Variants of a nanobody against a Mytilus fatty acid-binding protein

The target is fatty acid-binding protein 1, liver-like isoform X2, from the mussel Mytilus; the sequence used may represent one domain of it. The site spans a helical segment, several strands and neighboring loops, and mixes hydrophobic side chains with charged ones. The binder is a 121-residue nanobody that engages it mainly through the third complementarity-determining region (CDR3). All structures described here are computed models, and all binding outcomes are predictions from them rather than measurements.

Target sequence: MSNFLGKWKGDGSSFVNFEAFAKASGLPDEVYEKLKQGTYSLEFSRNGDTWSYEVVSSILPTKTYTFQPGIEVSTTDLFGKASKFIAVFDSDSKMTLQEQAEMMDWQNITVTREIKEDVMLMDVELENGVKMSQEFTRC

Starting binder sequence: ELQLVESGGGLVQAGGSLTVSCAASGSSIINYTLGWSRQAPGKERELVAEISSRGRTKYADTVKGRFTISRDNAKNTLYLQMNSLKPEDTAMYYCAALYSFSAYPVEIGYWGQGTQVTVSG

In silico complex, binder last:
Amino acid sequence: MSNFLGKWKGDGSSFVNFEAFAKASGLPDEVYEKLKQGTYSLEFSRNGDTWSYEVVSSILPTKTYTFQPGIEVSTTDLFGKASKFIAVFDSDSKMTLQEQAEMMDWQNITVTREIKEDVMLMDVELENGVKMSQEFTRC
Amino acid sequence: ELQLVESGGGLVQAGGSLTVSCAASGSSIINYTLGWSRQAPGKERELVAEISSRGRTKYADTVKGRFTISRDNAKNTLYLQMNSLKPEDTAMYYCAALYSFSAYPVEIGYWGQGTQVTVSG
């Protein structure tokens, strides 16, 4: 049984190294300021071998991802741009997502999520090694 | 918030040229992918051209070789130079500023109200 299942919440107070990450990733200034002030709710669910990951935000549109672990997902964003990712559960409490997207010039972006009790630490690392982190609490 | 206002539309004869512009305010365009779309009466909106924050361009097949998208980040302005215009190019032209980063759940878009381009045969 995966420890990821269920709802998680977080906000900008737990961001680490976000300013440097925003500069390195080319995050527009107004998006950076909004994300700092936002609240986030995440939900992992599954139906058989298919997982869903939903993000609800006070400041951004709701976004849902559907995947099967280890199988590449190809998607098109709202603007018709291609992206792809592979998500793997390293354990019941750790997952790694590798993503490439047209809008980021296909650089490899690594997202790592690790759970300890009721806290999930998320790391987002750019190909050049610049990394940010954020914490979520089970709710 | 980023705001976008198109200008430069008008009536032009087939074979002629026209430049439409998109002025941005409230925020810098430097980190956005910028684009032009168009919508003719009774048709779906279609992408015409786009230019990434790094300057890479893409064009719809119907306009390749005739249209040129460009951006001036210092003036916070996007341009579409339209040459060899055809009656089929008649449409409302909209500019857009787009940012997407799916590793961190961000998809943000801004659109203008449009400028009419009419090509008479």

Residues are numbered sequentially along each chain, not by an antibody scheme. Each mutant is made from, and compared with, the running best, which is initially the starting binder.

Assuming the binder acquires P to G at position 105, the complex is predicted to be more stable. The CDR3 proline rests against target V55, whereas glycine only grazes L60, P61, K63 and Y65. Nearby, binder S102 gains packing against target Y65, and binder Y104 against target Y40 and M132, although some other contacts are lost. Removing the proline ring may let the loop settle more comfortably into the site. The edit is carried forward.

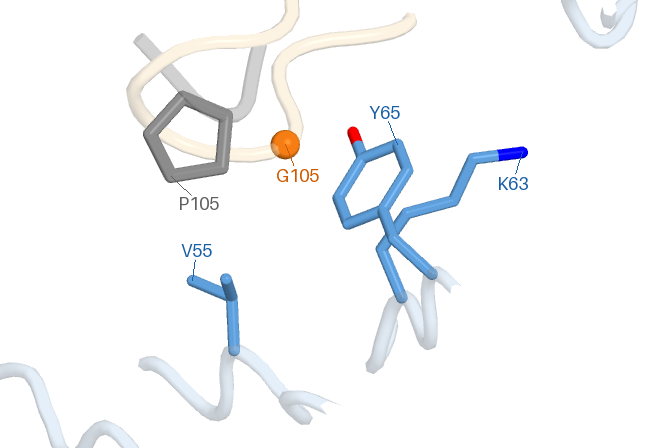
P to G at binder position 105, with the old side chain in gray, the new residue in orange and target V55, K63 and Y65 in blue. These views use one predicted model apiece and draw its polar contacts as dashes; the discussion ignores those that don't recur across predictions.

The mutant with E to Q at position 50 is expected to bind less avidly than the running best. This framework glutamate forms a salt bridge with target K81. Glutamine gives that up, instead touching target F79 and hydrogen bonding to E102. The charge pair appears to be worth more than these replacements, and the binder keeps E50.

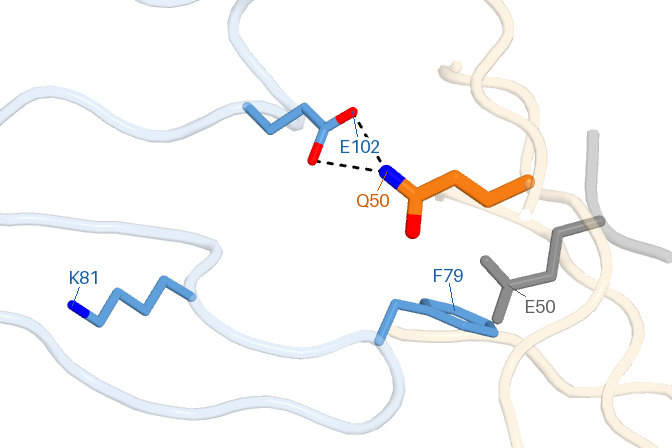
E to Q at binder position 50, with target F79, K81 and E102.

Changing I to F at position 108 leaves the binder about equally potent in the prediction. In CDR3, isoleucine contacts target L60, and the larger ring also reaches V31 and K34. Binder Y104 meanwhile loses contact with target L35 and Y40, so gains and losses may cancel. The edit is not retained.

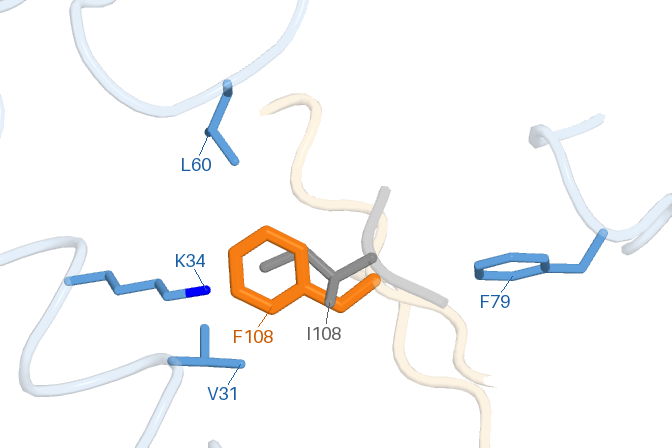
I to F at binder position 108, with target V31, K34, L60 and F79.

The next edit, S to G at position 102, does not appreciably move predicted binding. The CDR3 serine lies against target Y65 and hydrogen bonds to E99. Glycine loses both interactions but preserves the backbone hydrogen bond to target Y65, suggesting that the side chain adds little. The running best is unchanged.

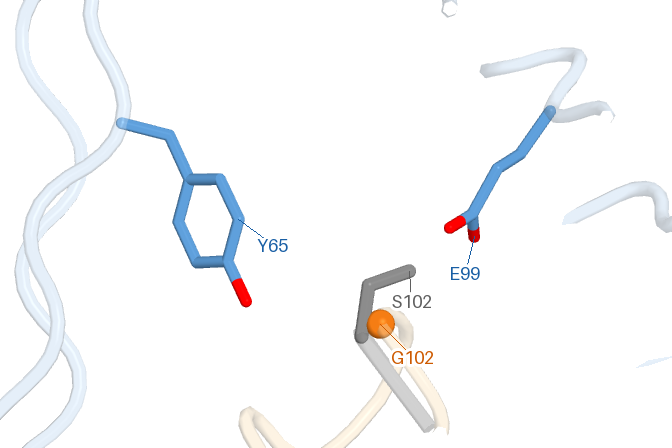
S to G at binder position 102, with target Y65 and E99.

If the binder acquires Y to L at position 104, the modeled complex becomes more stable. The CDR3 tyrosine touches target F15, L35, Y40, M122 and M132 and hydrogen bonds to Q134, while leucine contacts just L27 and M132. That shrinking footprint does not itself explain the gain. A smaller, wholly nonpolar side chain may fit these hydrophobic surroundings with less strain, and binder F101 does regain contact with target I109. This mutant becomes the running best.

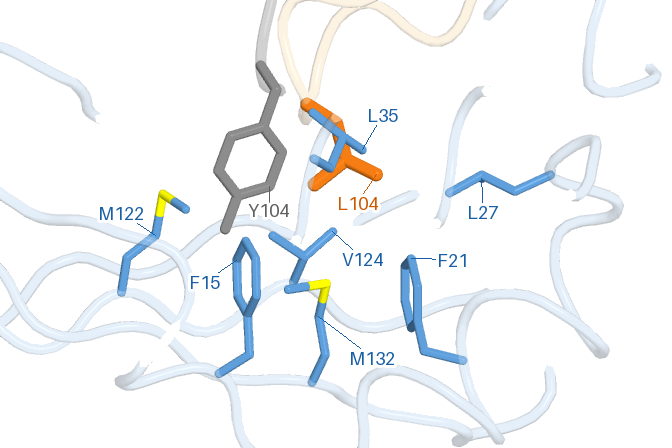
Y to L at binder position 104, with target F15, F21, L27, L35, M122, V124 and M132.

The mutant with Y to R at position 32 is predicted to bind less avidly than the running best. The CDR1 tyrosine lies against target P28 and hydrogen bonds to E30. Arginine still touches the proline and forms a salt bridge with the glutamate, but the backbone of binder L2 loses its hydrogen bond to that same glutamate. An aromatic ring may suit the proline surface better than a flexible, charged chain. Tyrosine stays.

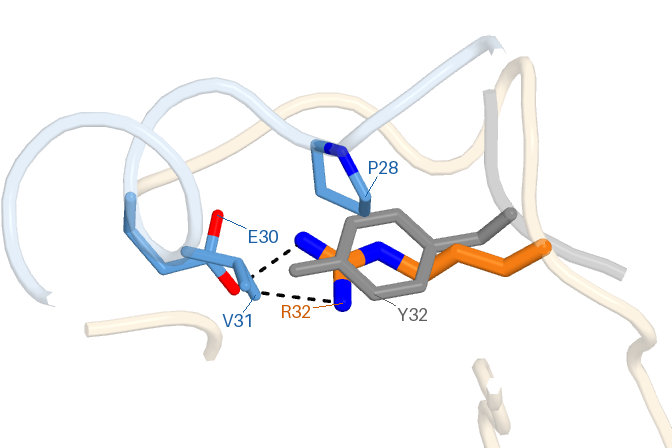
Y to R at binder position 32, with target P28, E30 and V31.

Changing L to V at position 98 yields about the same computed potency. The shorter CDR3 side chain no longer reaches target M103 but still meets L78 and F79, which seems to be sufficient. The binder keeps leucine.

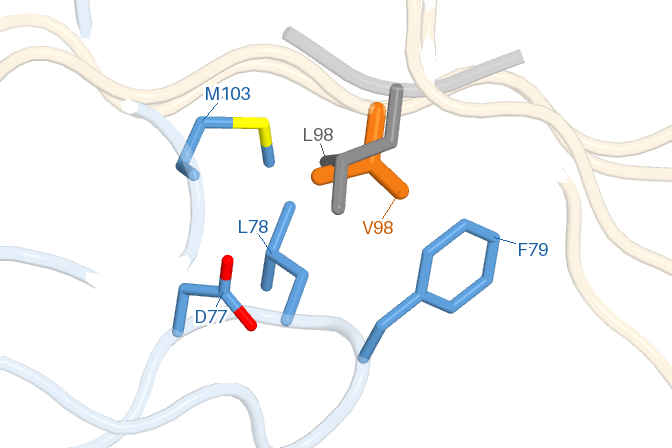
L to V at binder position 98, with target D77, L78, F79 and M103.

The edit F to W at position 101 impairs predicted binding. This CDR3 phenylalanine sits among target F21, M104 and I109. Tryptophan keeps those partners, adds target S25, L27 and L126, and hydrogen bonds to E99, but binder L104 loses contact with target M132. The bulkier ring may crowd the pocket and disturb its neighbors, and it is not adopted.

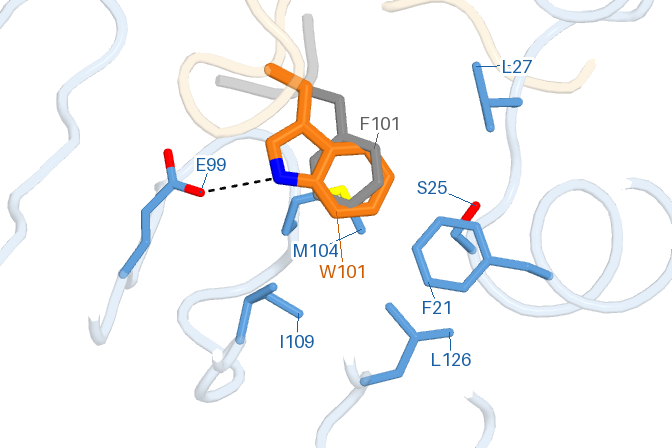
F to W at binder position 101, with target F21, S25, L27, E99, M104, I109 and L126.

Assuming the binder acquires S to G at position 102, now alongside its L104, the complex is predicted to be about as stable as before. A hydrogen bond to target E99 gives way to a backbone hydrogen bond to Y65, and binder S100 gains packing against target D77. The serine hydroxyl again appears dispensable, but removing it brings no advantage, so serine remains.

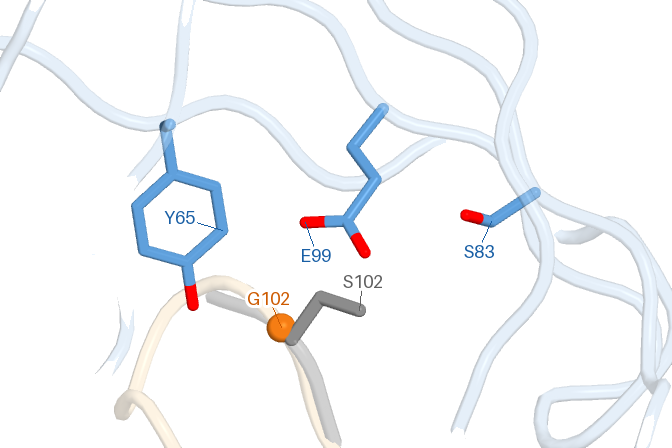
S to G at binder position 102, with target Y65, S83 and E99.

The mutant with Y to R at position 110 is expected to bind much as the running best does. At the end of CDR3, tyrosine lies against target E30 and hydrogen bonds to it. Arginine forms a salt bridge there but also brings its positive charge near target K34, which may offset the attraction. The edit is set aside.

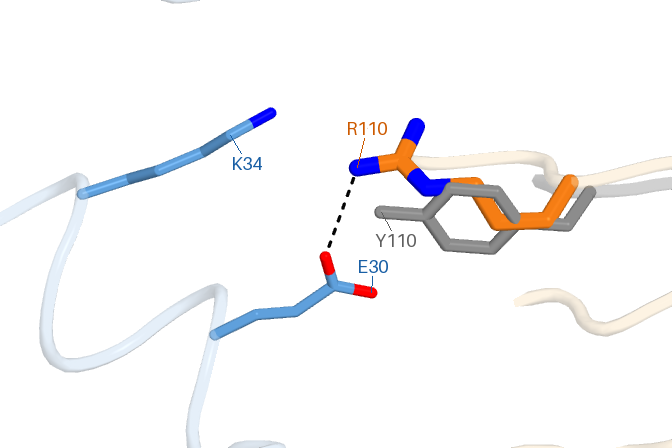
Y to R at binder position 110, with target E30 and K34.

Changing R to G at position 54 leaves predicted potency about level. The CDR2 arginine pairs with target D105, whereas glycine has no persistent contact; elsewhere, binder S27 gains a hydrogen bond to target E30. The salt bridge may contribute little, or its loss may be compensated. Arginine is kept.

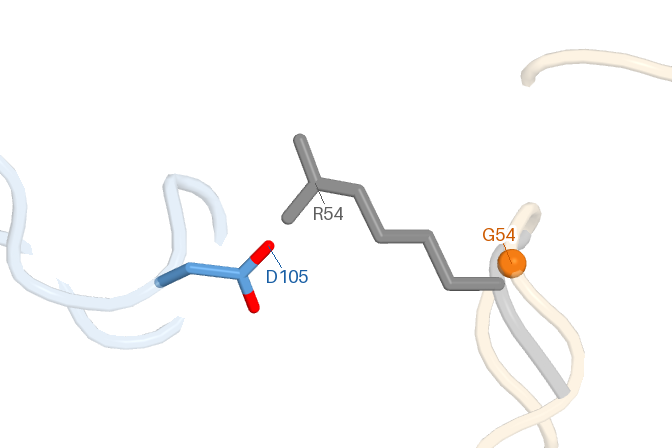
R to G at binder position 54, with target D105.

The edit V to N at position 106 severely impairs predicted binding. The CDR3 valine nestles against V31 and L35 in the target's helical segment. The mutant cannot be placed reliably on the target, so its contacts are unknown. A plausible cause is the cost of burying a polar amide against a hydrophobic surface. Valine stays.

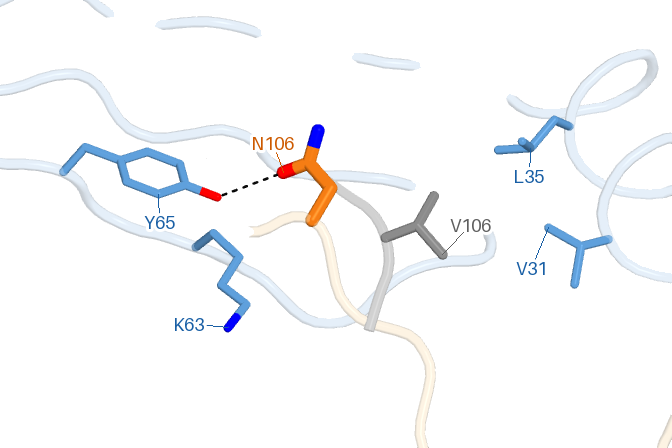
V to N at binder position 106, with target V31, L35, K63 and Y65.

If the binder acquires N to G at position 31, the complex is predicted to be more stable. The CDR1 asparagine presses against target G26 and P28, which glycine only brushes. In CDR3, binder L104 gains contact with target L35, and binder E107 with target F79. Removing the side chain may relieve crowding or free the backbone, letting CDR3 seat better. The edit is carried forward.

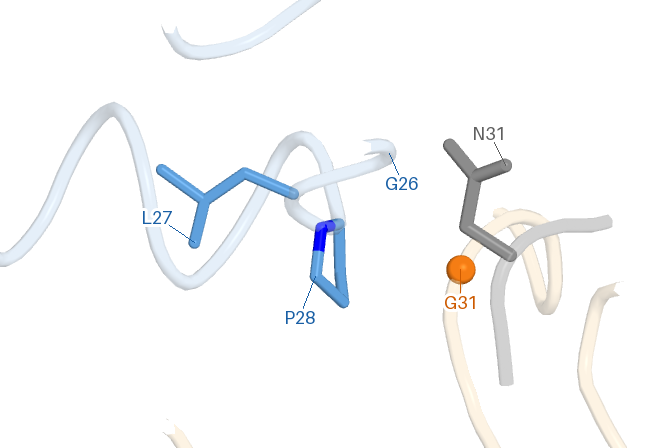
N to G at binder position 31, with target G26, L27 and P28.

The mutant with F to R at position 101 is expected to bind far less avidly than the running best. Arginine still reaches target M104 and I109 but loses F21. The disturbance spreads along CDR3, as binder L104 parts from target L35 and M132, and binder V106 from target V31. This largely nonpolar pocket probably accommodates a charge poorly, and phenylalanine is retained.

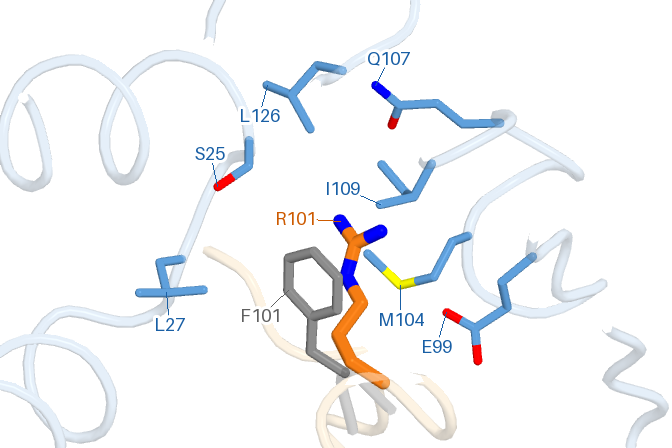
F to R at binder position 101, with target S25, L27, E99, M104, Q107, I109 and L126.

Changing G to R at position 31 renders the binder less potent in the prediction. Arginine restores close contact with target G26 and P28, but binder L104 loses target L35. This is consistent with bulk at this CDR1 position interfering with the fit elsewhere. Glycine stays.

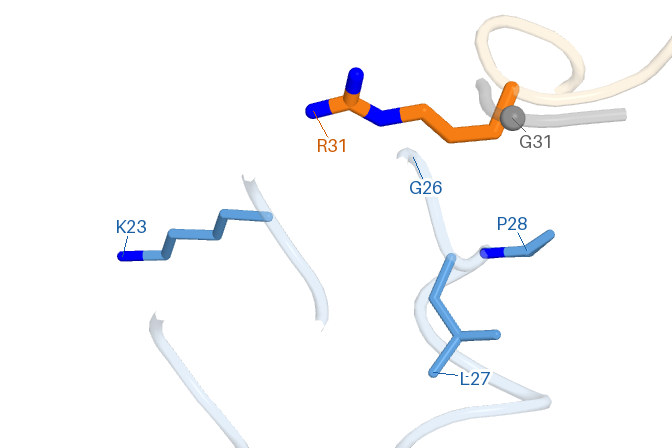
G to R at binder position 31, with target K23, G26, L27 and P28.

The edit Y to N at position 32 weakens computed binding. Asparagine scarcely reaches target P28 and lacks the tyrosine's hydrogen bond to E30, while binder L104 and V106 both lose contact with target L35. A short polar group apparently cannot stand in for the ring and its hydroxyl. The running best is unchanged.

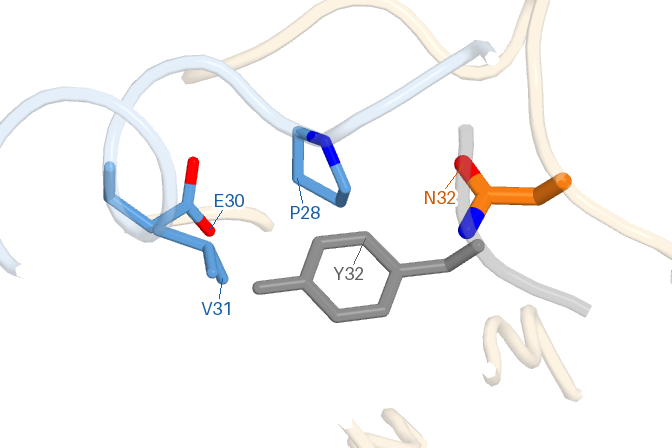
Y to N at binder position 32, with target P28, E30 and V31.

Assuming the binder acquires G to F at position 31, the modeled complex is far less stable. The ring lies across target G26, L27 and P28, where glycine makes almost no contact, and binder E107 loses target F79. These contacts alone do not explain so large a drop, but a rigid, bulky group may be especially hard to fit beside this target loop. The edit is not retained.

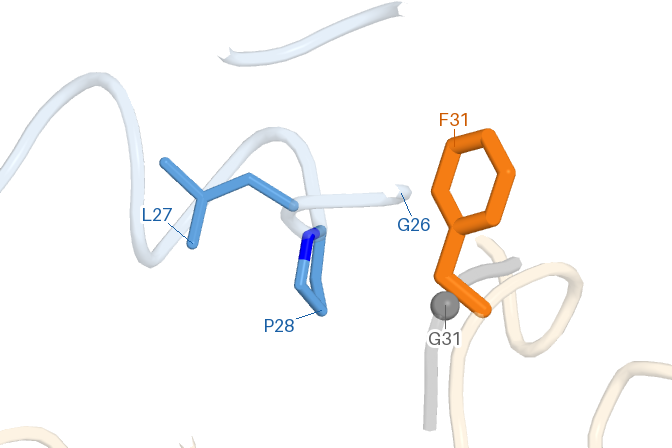
G to F at binder position 31, with target G26, L27 and P28.

The mutant with Y to G at position 32 is predicted to bind less avidly than the running best. Glycine gives up both the packing against target P28 and the hydrogen bond to E30, and binder E107 and W111 lose target F79. New hydrogen bonds elsewhere do not appear to compensate. As with arginine and asparagine, the result suggests a need for the tyrosine ring, which is kept.

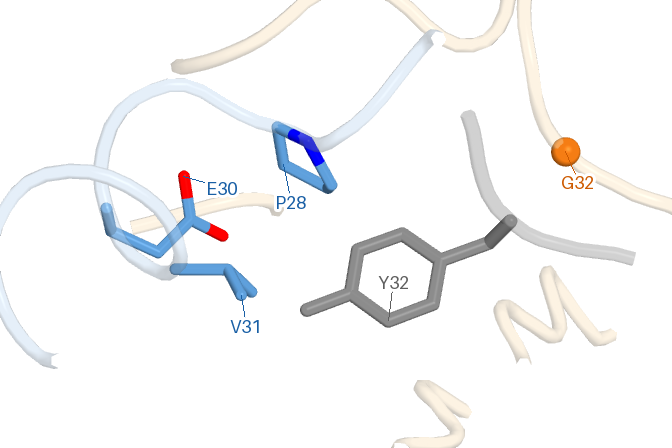
Y to G at binder position 32, with target P28, E30 and V31.

The best design overall combines N to G at position 31, Y to L at position 104 and P to G at position 105. It is predicted to bind far better than the starting binder, and its interface is modeled with confidence.

Final binder sequence: ELQLVESGGGLVQAGGSLTVSCAASGSSIIGYTLGWSRQAPGKERELVAEISSRGRTKYADTVKGRFTISRDNAKNTLYLQMNSLKPEDTAMYYCAALYSFSALGVEIGYWGQGTQVTVSG

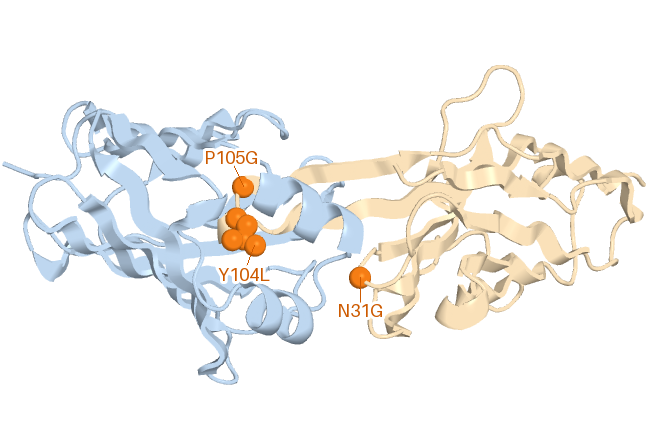
The whole final complex, with the target in pale blue, the binder in pale orange and the side chains that differ from the start as orange spheres.

Against this target, the predictions favor a CDR3 with well-fitted hydrophobic side chains: phenylalanine at position 101 against target F21, M104 and I109, leucine at 104 against target L35 and M132, and valine at 106 against target V31, L35 and L60. Around this core, they favor tyrosine at binder position 32 for target P28 and E30, and glutamate at 50 for target K81. Glycine is preferred at binder positions 31 and 105, probably for clearance or backbone freedom. Binder E107 also forms a salt bridge with target K63, although no mutant tests it, and binder positions 54, 98, 102, 108 and 110 tolerate the replacements tried. The predictions weigh most heavily against arginine at binder position 101, a polar amide at 106 and an aromatic ring at 31. They also disfavor tryptophan at 101 and arginine at 31, where larger side chains touch more of the target yet lower the expected affinity.